# Designing a minibinder for ThiS

The target is the sulfur carrier protein ThiS from Candidatus Binatus sp.

Target sequence: MPGSIATSITLNGDSYPLDADTPLTALLERLNMRRGRVAVEINREIVLKANYDATMVRAGDNVEIINFVGGG

Starting binder sequence: SIEERLFAQLLEQFVLAVERVQRKYPRASEEEILGRARLIAVLLMEDMYRENGLLGRFPANLDRAHREARRISFQ

Here is the predicted structure of the unmutated complex.
């Protein structure tokens, strides 16, 4: 078989398992992140909040989640 | 005041976003870096302004933060 089966994404520089195409909103829930407190890039493209519900994360994607730092 | 605390957070997030964009896009111009960082700052902070009843102040605060982030990061 060519290379490894893509069963993960890169999440903030680290491998993160992903066994099925996953809505971005579901990924944020798994990570316990508030969608109003993050900026998300998938494959170097910023995802606008209006598009969160229609955006899928797939194995092999490079995902970066920028979350609010600080505050209490 | 609540607005001053939100502004401090907005500026902090904007400057951090500039640093992130610079690292990822080393050949980008100052204006490209600031523009992308501004969008990240909006995504991180607009809902906090809304939740505090200060959404009407956000455009002015964002413009001020943009000017300050440029000064901090490029001057």
């Amino acid at each position: 078989m060519p290379g490894s089966i893509a069963t993960s994404i890169t999440l903030n520089g680290d491998s993160y398992p992903l066994d099925a195409d996953t809505p971005l909103t579901a990924l944020l829930e798994r990570l316990n992140m508030r969608r109003g407190r993050v900026a998300v890039e998938i494959n170097r493209e910023i995802v606008l909040k209006a598009n969160y519900d229609a955006t899928m994360v797939r194995a092999g994607d490079n995902v970066e989640i920028i979350n609010f730092v600080g505050g209490g | 005041s609540i607005e001053e605390r939100l502004f401090a957070q907005l500026l902090e997030q904007f400057v951090l976003a500039v640093e992130r964009v610079q690292r990822k896009y080393p050949r980008a111009s100052e204006e490209e870096i600031l523009g992308r960082a501004r969008l990240i700052a909006v995504l991180l902070m607009e809902d906090m302004y809304r939740e505090n009843g200060l959404l009407g102040r956000f455009p002015a605060n964002l413009d001020r933060a943009h000017r300050e982030a440029r000064r901090i990061s490029f001057q």

All structures and binding effects here are computed, not measured, and may be mistaken.

## The central contacts

Problem: The starting binder is the first baseline. Its Lys24 forms salt bridges with target Glu41 and Glu64, and its Leu39 rests against target Ile46 and Leu48. What does p.Lys24His/p.Leu39Met do?

Solution: Predicted affinity falls sharply, and the baseline stays. No reliable binding arrangement emerges. Histidine, shorter and mostly neutral, may fail to sustain the salt bridges, but either substitution could be responsible.

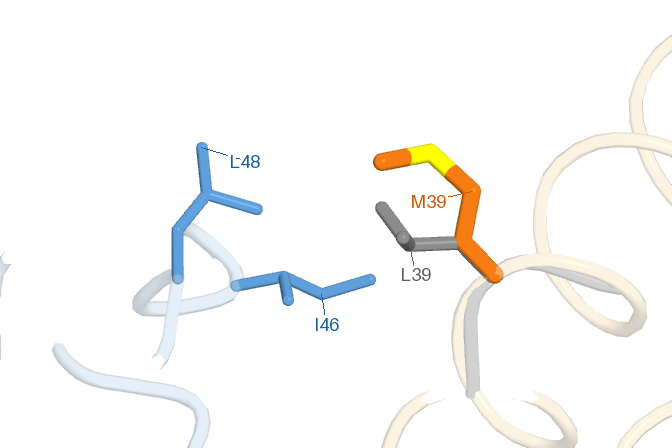
Binder p.Leu39Met is overlaid on the baseline pose near target Ile46 and Leu48, with the old side chain gray, the new one orange and target residues blue. Throughout, dashed lines are the polar contacts of just the one model drawn; the text follows the consensus of the predictions, so the two can differ.

Problem: Binder Leu43 touches target Ala39 and Lys49, while binder Asp47 touches target Gly36 and pairs with Lys49. How does p.Leu43Val/p.Asp47Gly fare?

Solution: Predicted binding is essentially unchanged, and neither substitution is kept. Val43 preserves leucine's contacts, including a backbone hydrogen bond to target Lys49. Gly47 has no lasting partner, suggesting that its salt bridge is dispensable here.

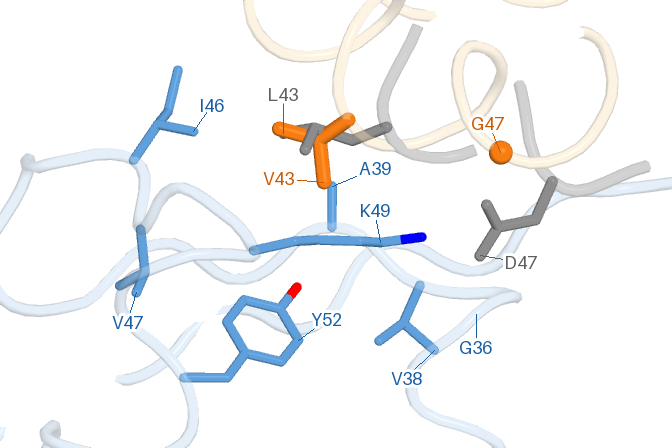
Binder p.Leu43Val/p.Asp47Gly appears beside target Gly36, Ala39 and Lys49.

Problem: Binder Arg36 pairs with target Glu41, hydrogen-bonds to the Arg44 backbone and touches Ile46. Binder Leu39 covers target Ile46 and Leu48. What follows from p.Arg36Val/p.Leu39Glu?

Solution: A large predicted loss follows, and the binder cannot be placed with confidence. Valine cannot reproduce arginine's polar bonds, and glutamate brings charge to a hydrophobic patch, so both plausibly contribute.

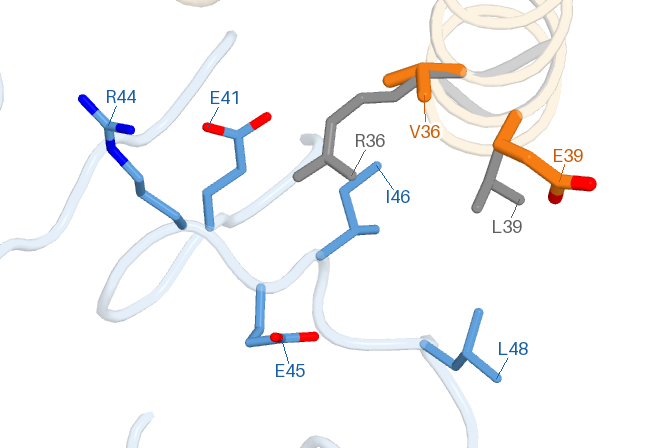
Binder p.Arg36Val/p.Leu39Glu is overlaid on the baseline pose near target Glu41, Arg44, Ile46 and Leu48.

## Around target Arg37 and Phe68

Problem: Binder Gly35 has no stable target contact, whereas binder Met48 lies against target Arg37 and Phe68. What is the effect of p.Gly35Ala/p.Met48Leu?

Solution: Predicted affinity holds about level, so the baseline stands. Ala35 remains unengaged, and Leu48 keeps target Arg37 but leaves Phe68. Reaching that ring from position 48 appears optional.

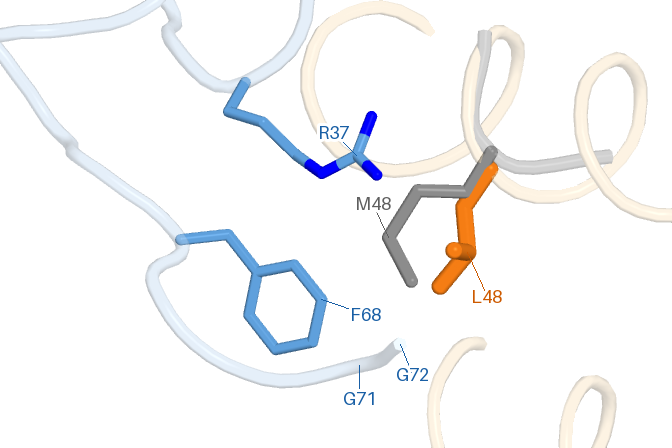
Binder p.Met48Leu is shown with target Arg37 and Phe68.

Problem: Gln9, in the binder's first helix, touches target Phe68. Tyr25, in the binder's loop, leans on target Arg44. How does p.Gln9Lys/p.Tyr25Asn compare?

Solution: It gives a predicted gain and becomes the baseline. Lys9 retains target Phe68 and hydrogen-bonds to the Gly71 backbone, while binder Asn25 hydrogen-bonds to target Arg44. Target Glu41 also switches partners from binder Lys24 to Arg20. The new polar bonds may explain the gain, though neither substitution is isolated.

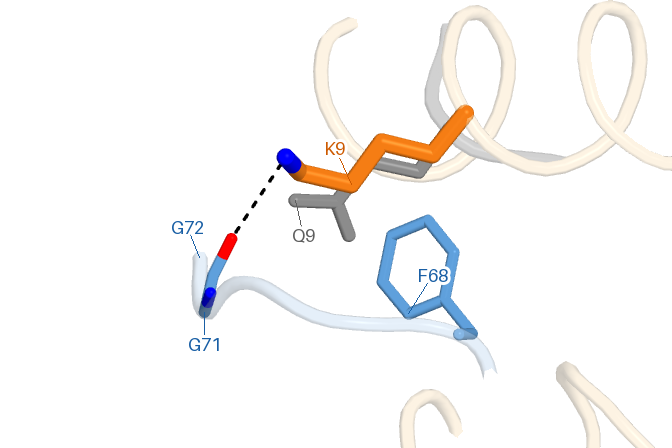
Binder p.Gln9Lys appears near target Phe68, Gly71 and Gly72.

Problem: Binder Lys9 now reaches target Phe68 and Gly71. Binder Arg20 pairs with target Glu41 and Glu64 and touches Ile66. What happens with p.Lys9Arg/p.Arg20Lys?

Solution: The variant is predicted to weaken binding greatly. Both positions keep their packing, but Arg9 lacks the hydrogen bond and Lys20 lacks the salt bridges. Preserving charge seems insufficient when reach and bonding geometry change.

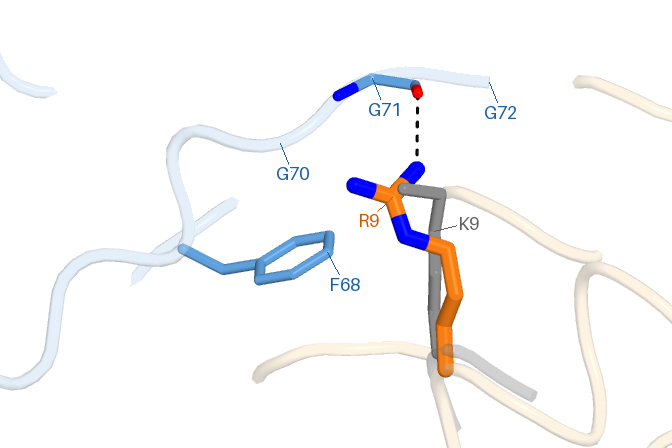
Binder p.Lys9Arg is drawn with target Phe68, Gly70, Gly71 and Gly72.

Problem: Binder Asn25 hydrogen-bonds to target Arg44, and binder Met48 contacts target Arg37 and Phe68. What does p.Asn25Tyr/p.Met48Ala do?

Solution: Predicted affinity falls. Tyr25 only grazes target Arg44, and Ala48 scarcely reaches target Arg37. The missing hydrogen bond, the thinner packing or both probably account for the loss.

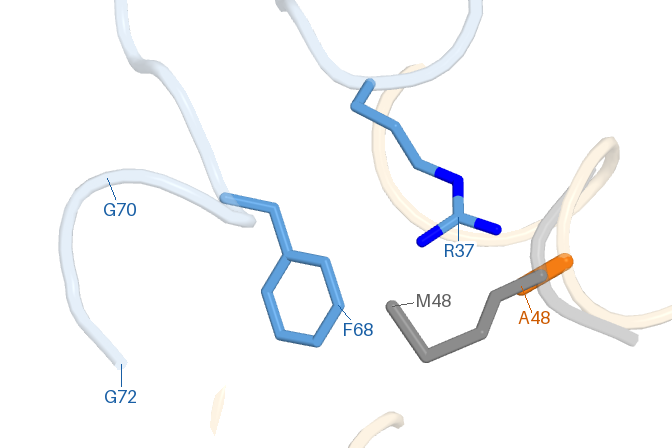
Binder p.Met48Ala appears with target Arg37 and Phe68.

Problem: Binder Met48 sits against target Arg37 and Phe68. A helical turn away, binder Glu51 forms salt bridges with target Arg34 and Arg37. How does p.Met48Phe/p.Glu51Lys fare?

Solution: It is predicted to destabilize the complex severely. Phe48 keeps methionine's partners, but Lys51 puts positive charge beside the target arginines. Turning attraction into repulsion is the likelier cause.

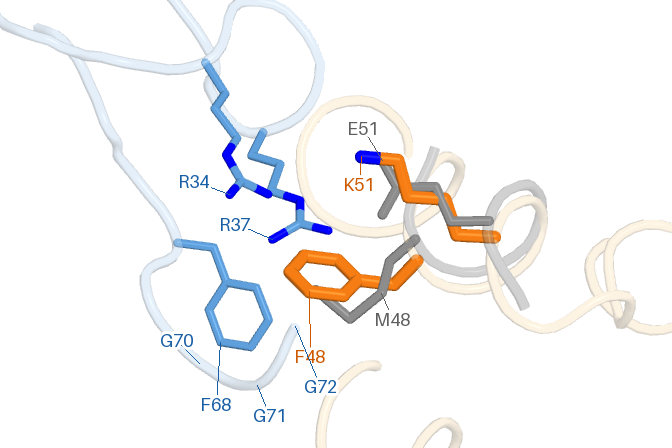
Binder p.Met48Phe/p.Glu51Lys is shown near target Arg34, Arg37 and Phe68.

## The target's strands and adjoining loops

Problem: Binder Arg20 engages target Glu41, Glu64 and Ile66, and binder Met48 touches target Arg37 and Phe68. What results from p.Arg20Tyr/p.Met48Lys?

Solution: Predicted affinity rises, and both substitutions enter the baseline. Tyr20 hydrogen-bonds to target Glu41 and lies across Glu41, Ile66 and Phe68. Binder Lys48 contacts only target Arg37, while binder Leu16, Ala17 and Leu44 close in on target Phe68. Better burial of that ring may outweigh the lost salt bridges, although the gain belongs to the pair.

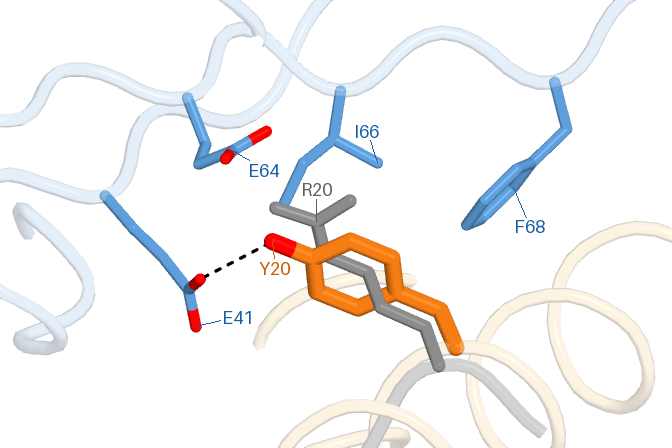
Binder p.Arg20Tyr appears with target Glu41, Glu64, Ile66 and Phe68.

Problem: Binder Leu39 covers target Ile46 and Leu48, and binder Glu51 pairs with target Arg34 and Arg37. What does p.Leu39Trp/p.Glu51Gln change?

Solution: The predicted loss is large. Trp39 keeps target Leu48 but loses Ile46, and neutral Gln51 merely brushes target Arg37. Losing the salt bridges probably hurts, and the bulky ring may fit poorly too.

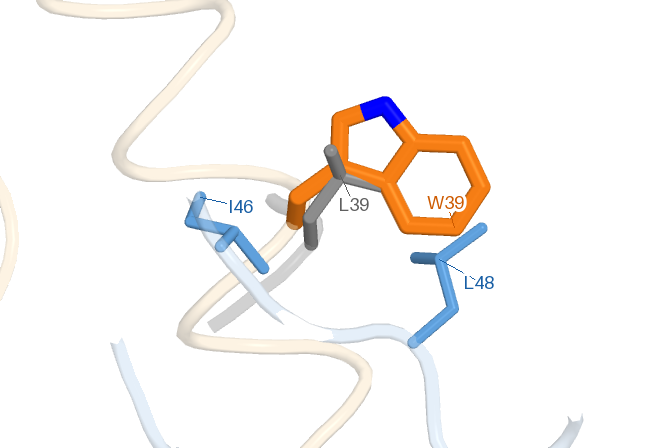
Binder p.Leu39Trp is drawn beside target Ile46 and Leu48.

Problem: Binder Leu16 touches target Phe68, while binder Arg36 engages target Glu41, Arg44 and Ile46. How does p.Leu16Phe/p.Arg36Glu compare?

Solution: Predicted affinity falls steeply, leaving no trustworthy model of the contacts. Glu36 would plausibly repel target Glu41, while the effect of Phe16 remains unresolved.

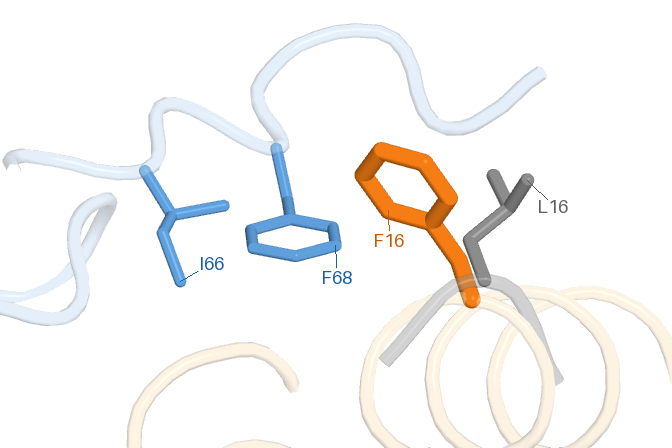
Binder p.Leu16Phe appears near target Ile66 and Phe68.

Problem: Binder Asn25 hydrogen-bonds to target Arg44, and binder Ile40 nestles against target Ile46 and Ile66. What follows from p.Asn25Gly/p.Ile40Leu?

Solution: The pair is predicted to weaken binding. Gly25 makes no persistent contact, and Leu40 retains target Ile46 without Ile66. Both the lost hydrogen bond and the altered side-chain branching could matter.

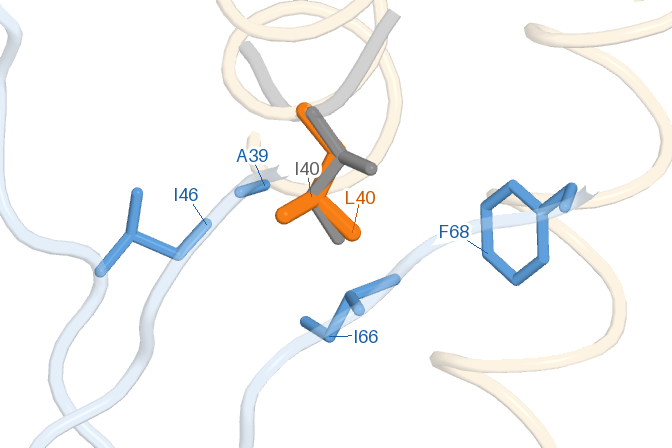
Binder p.Ile40Leu is shown with target Ala39, Ile46, Ile66 and Phe68.

## Along the binder's two helices

Problem: Binder Lys9 hydrogen-bonds to the backbone of target Gly71, and binder Lys48 rests on target Arg37. What does p.Lys9Gln/p.Lys48Arg do?

Solution: It is predicted to stabilize the complex and becomes the baseline. Gln9 has no lasting target contact, and Arg48 lies against target Arg37 despite their like charges. Arginines can stack, but these contacts do not explain the gain.

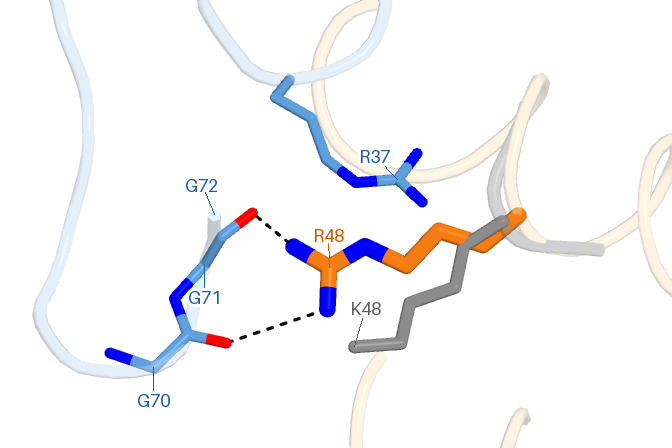
Binder p.Lys48Arg appears beside target Arg37, Gly70, Gly71 and Gly72.

Problem: Binder Ala17 touches target Phe68, and binder Leu39 now touches only target Ile46. How does p.Ala17Val/p.Leu39Ala fare?

Solution: The result is a predicted loss. Val17 still meets target Phe68, but binder Leu44 leaves that ring, and binder Ala39 hardly reaches target Ile46. The salt bridge from binder Glu46 to target Lys49 also disappears. Reduced packing at 39 or crowding at 17 may be responsible.

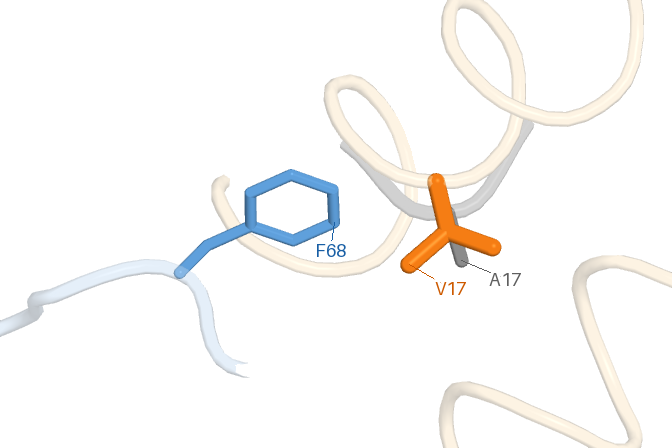
Binder p.Ala17Val is drawn with target Phe68.

Problem: Binder Gln13 contacts target Phe68, and binder Leu43 sits against target Ala39 and Lys49. What happens with p.Gln13Asn/p.Leu43Trp?

Solution: Binding is predicted to weaken drastically, and no dependable pose emerges. Since valine is tolerated at 43 in an earlier variant, tryptophan may simply be too large, though shortening residue 13 could contribute.

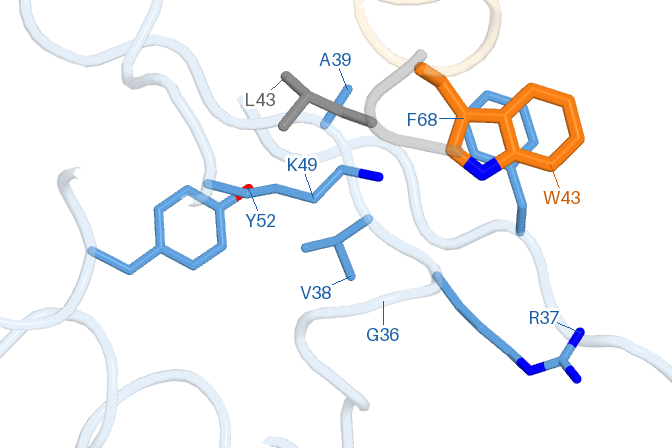
Binder p.Leu43Trp appears among target Val38, Ala39, Lys49 and Tyr52.

Problem: Binder Tyr20 hydrogen-bonds to target Glu41 and covers Ile66 and Phe68. Binder Arg36 engages target Glu41, Arg44 and Ile46. What is the effect of p.Tyr20Phe/p.Arg36Phe?

Solution: There is a large predicted loss, with the binder's placement uncertain. Phenylalanine offers neither a hydroxyl nor a charge, so target Glu41 probably loses its polar partners.

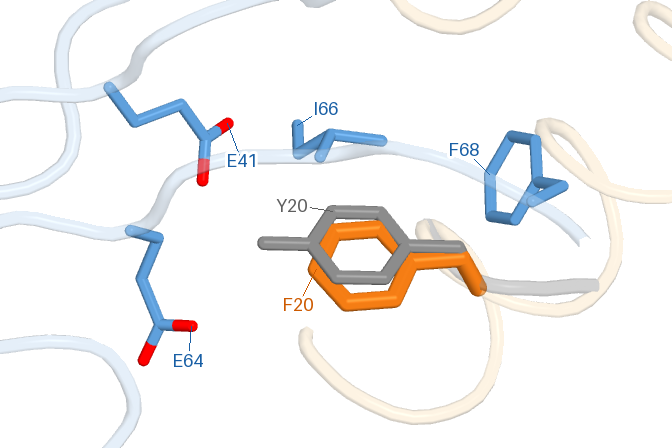
Binder p.Tyr20Phe is overlaid on the baseline pose near target Glu41, Glu64, Ile66 and Phe68.

Problem: Binder Tyr20 contacts target Glu41, Ile66 and Phe68, while binder Asp47 touches target Gly36 and pairs with Lys49. How does p.Tyr20Trp/p.Asp47Asn compare?

Solution: Predicted affinity falls. Trp20 extends its packing to target Glu64 but lacks the Glu41 hydrogen bond, and Asn47 keeps only target Gly36. Because glycine is tolerated at 47 earlier, the change at 20 seems the likelier cause.

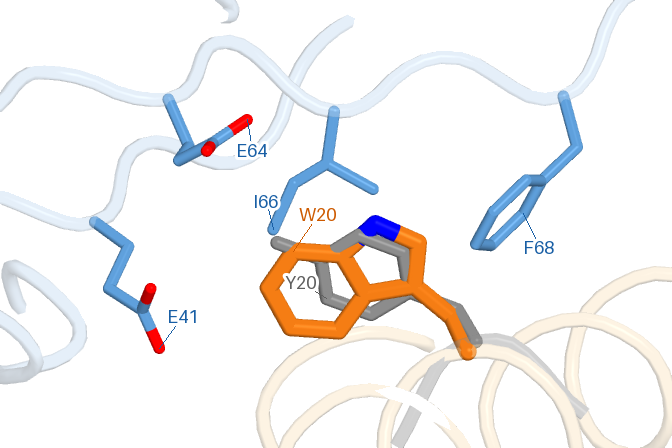
Binder p.Tyr20Trp is shown with target Glu41, Glu64, Ile66 and Phe68.

Problem: Binder Lys24 forms a salt bridge with target Glu64, and binder Arg48 lies against target Arg37. What does p.Lys24Trp/p.Arg48Gln do?

Solution: It is predicted to destabilize the complex. Trp24 gives up the salt bridge and only skims target Arg44. Gln48 keeps touching target Arg37 without the like charge, so the missing salt bridge is a plausible explanation, though it is not isolated.

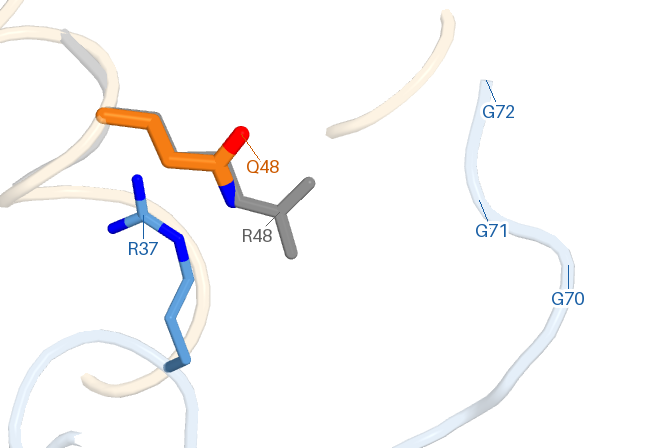
Binder p.Arg48Gln appears near target Arg37, Gly70, Gly71 and Gly72.

## The whole interface

The best design overall carries p.Arg20Tyr/p.Tyr25Asn/p.Met48Arg, with position 9 back at glutamine, and shows a large predicted gain over the start.

Final binder sequence: SIEERLFAQLLEQFVLAVEYVQRKNPRASEEEILGRARLIAVLLMEDRYRENGLLGRFPANLDRAHREARRISFQ

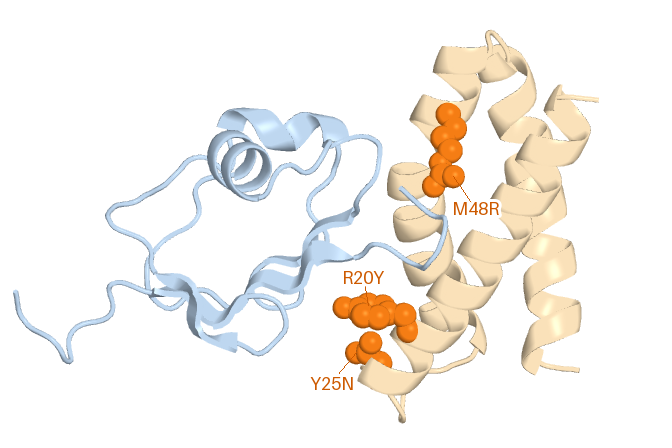
The final complex shows the target in pale blue and the binder in pale orange, with side chains that differ from the start as orange spheres.

The predictions favor a hydrophobic center bordered by matched polar groups, though paired substitutions make each position's role an inference. Binder Gln13, Leu16, Ala17, Tyr20 and Leu44 surround target Phe68. Medium-sized aliphatic side chains at binder 39, 40 and 43 suit target Ile46, Ile66 and Ala39.

Around that center, target Glu41 is best served by binder Tyr20 and Arg36, and target Glu64 by binder Lys24. Binder Asn25 offers target Arg44 a hydrogen bond, and an acid at binder 51 complements target Arg34 and Arg37. Binder 47 seems more forgiving, as does 48, which accepts several long side chains.

The predictions argue against replacing binder Arg36, neutralizing or reversing Glu51, removing the charge at 24 or the hydroxyl at 20, shrinking Leu39, and putting tryptophan at 39 or 43.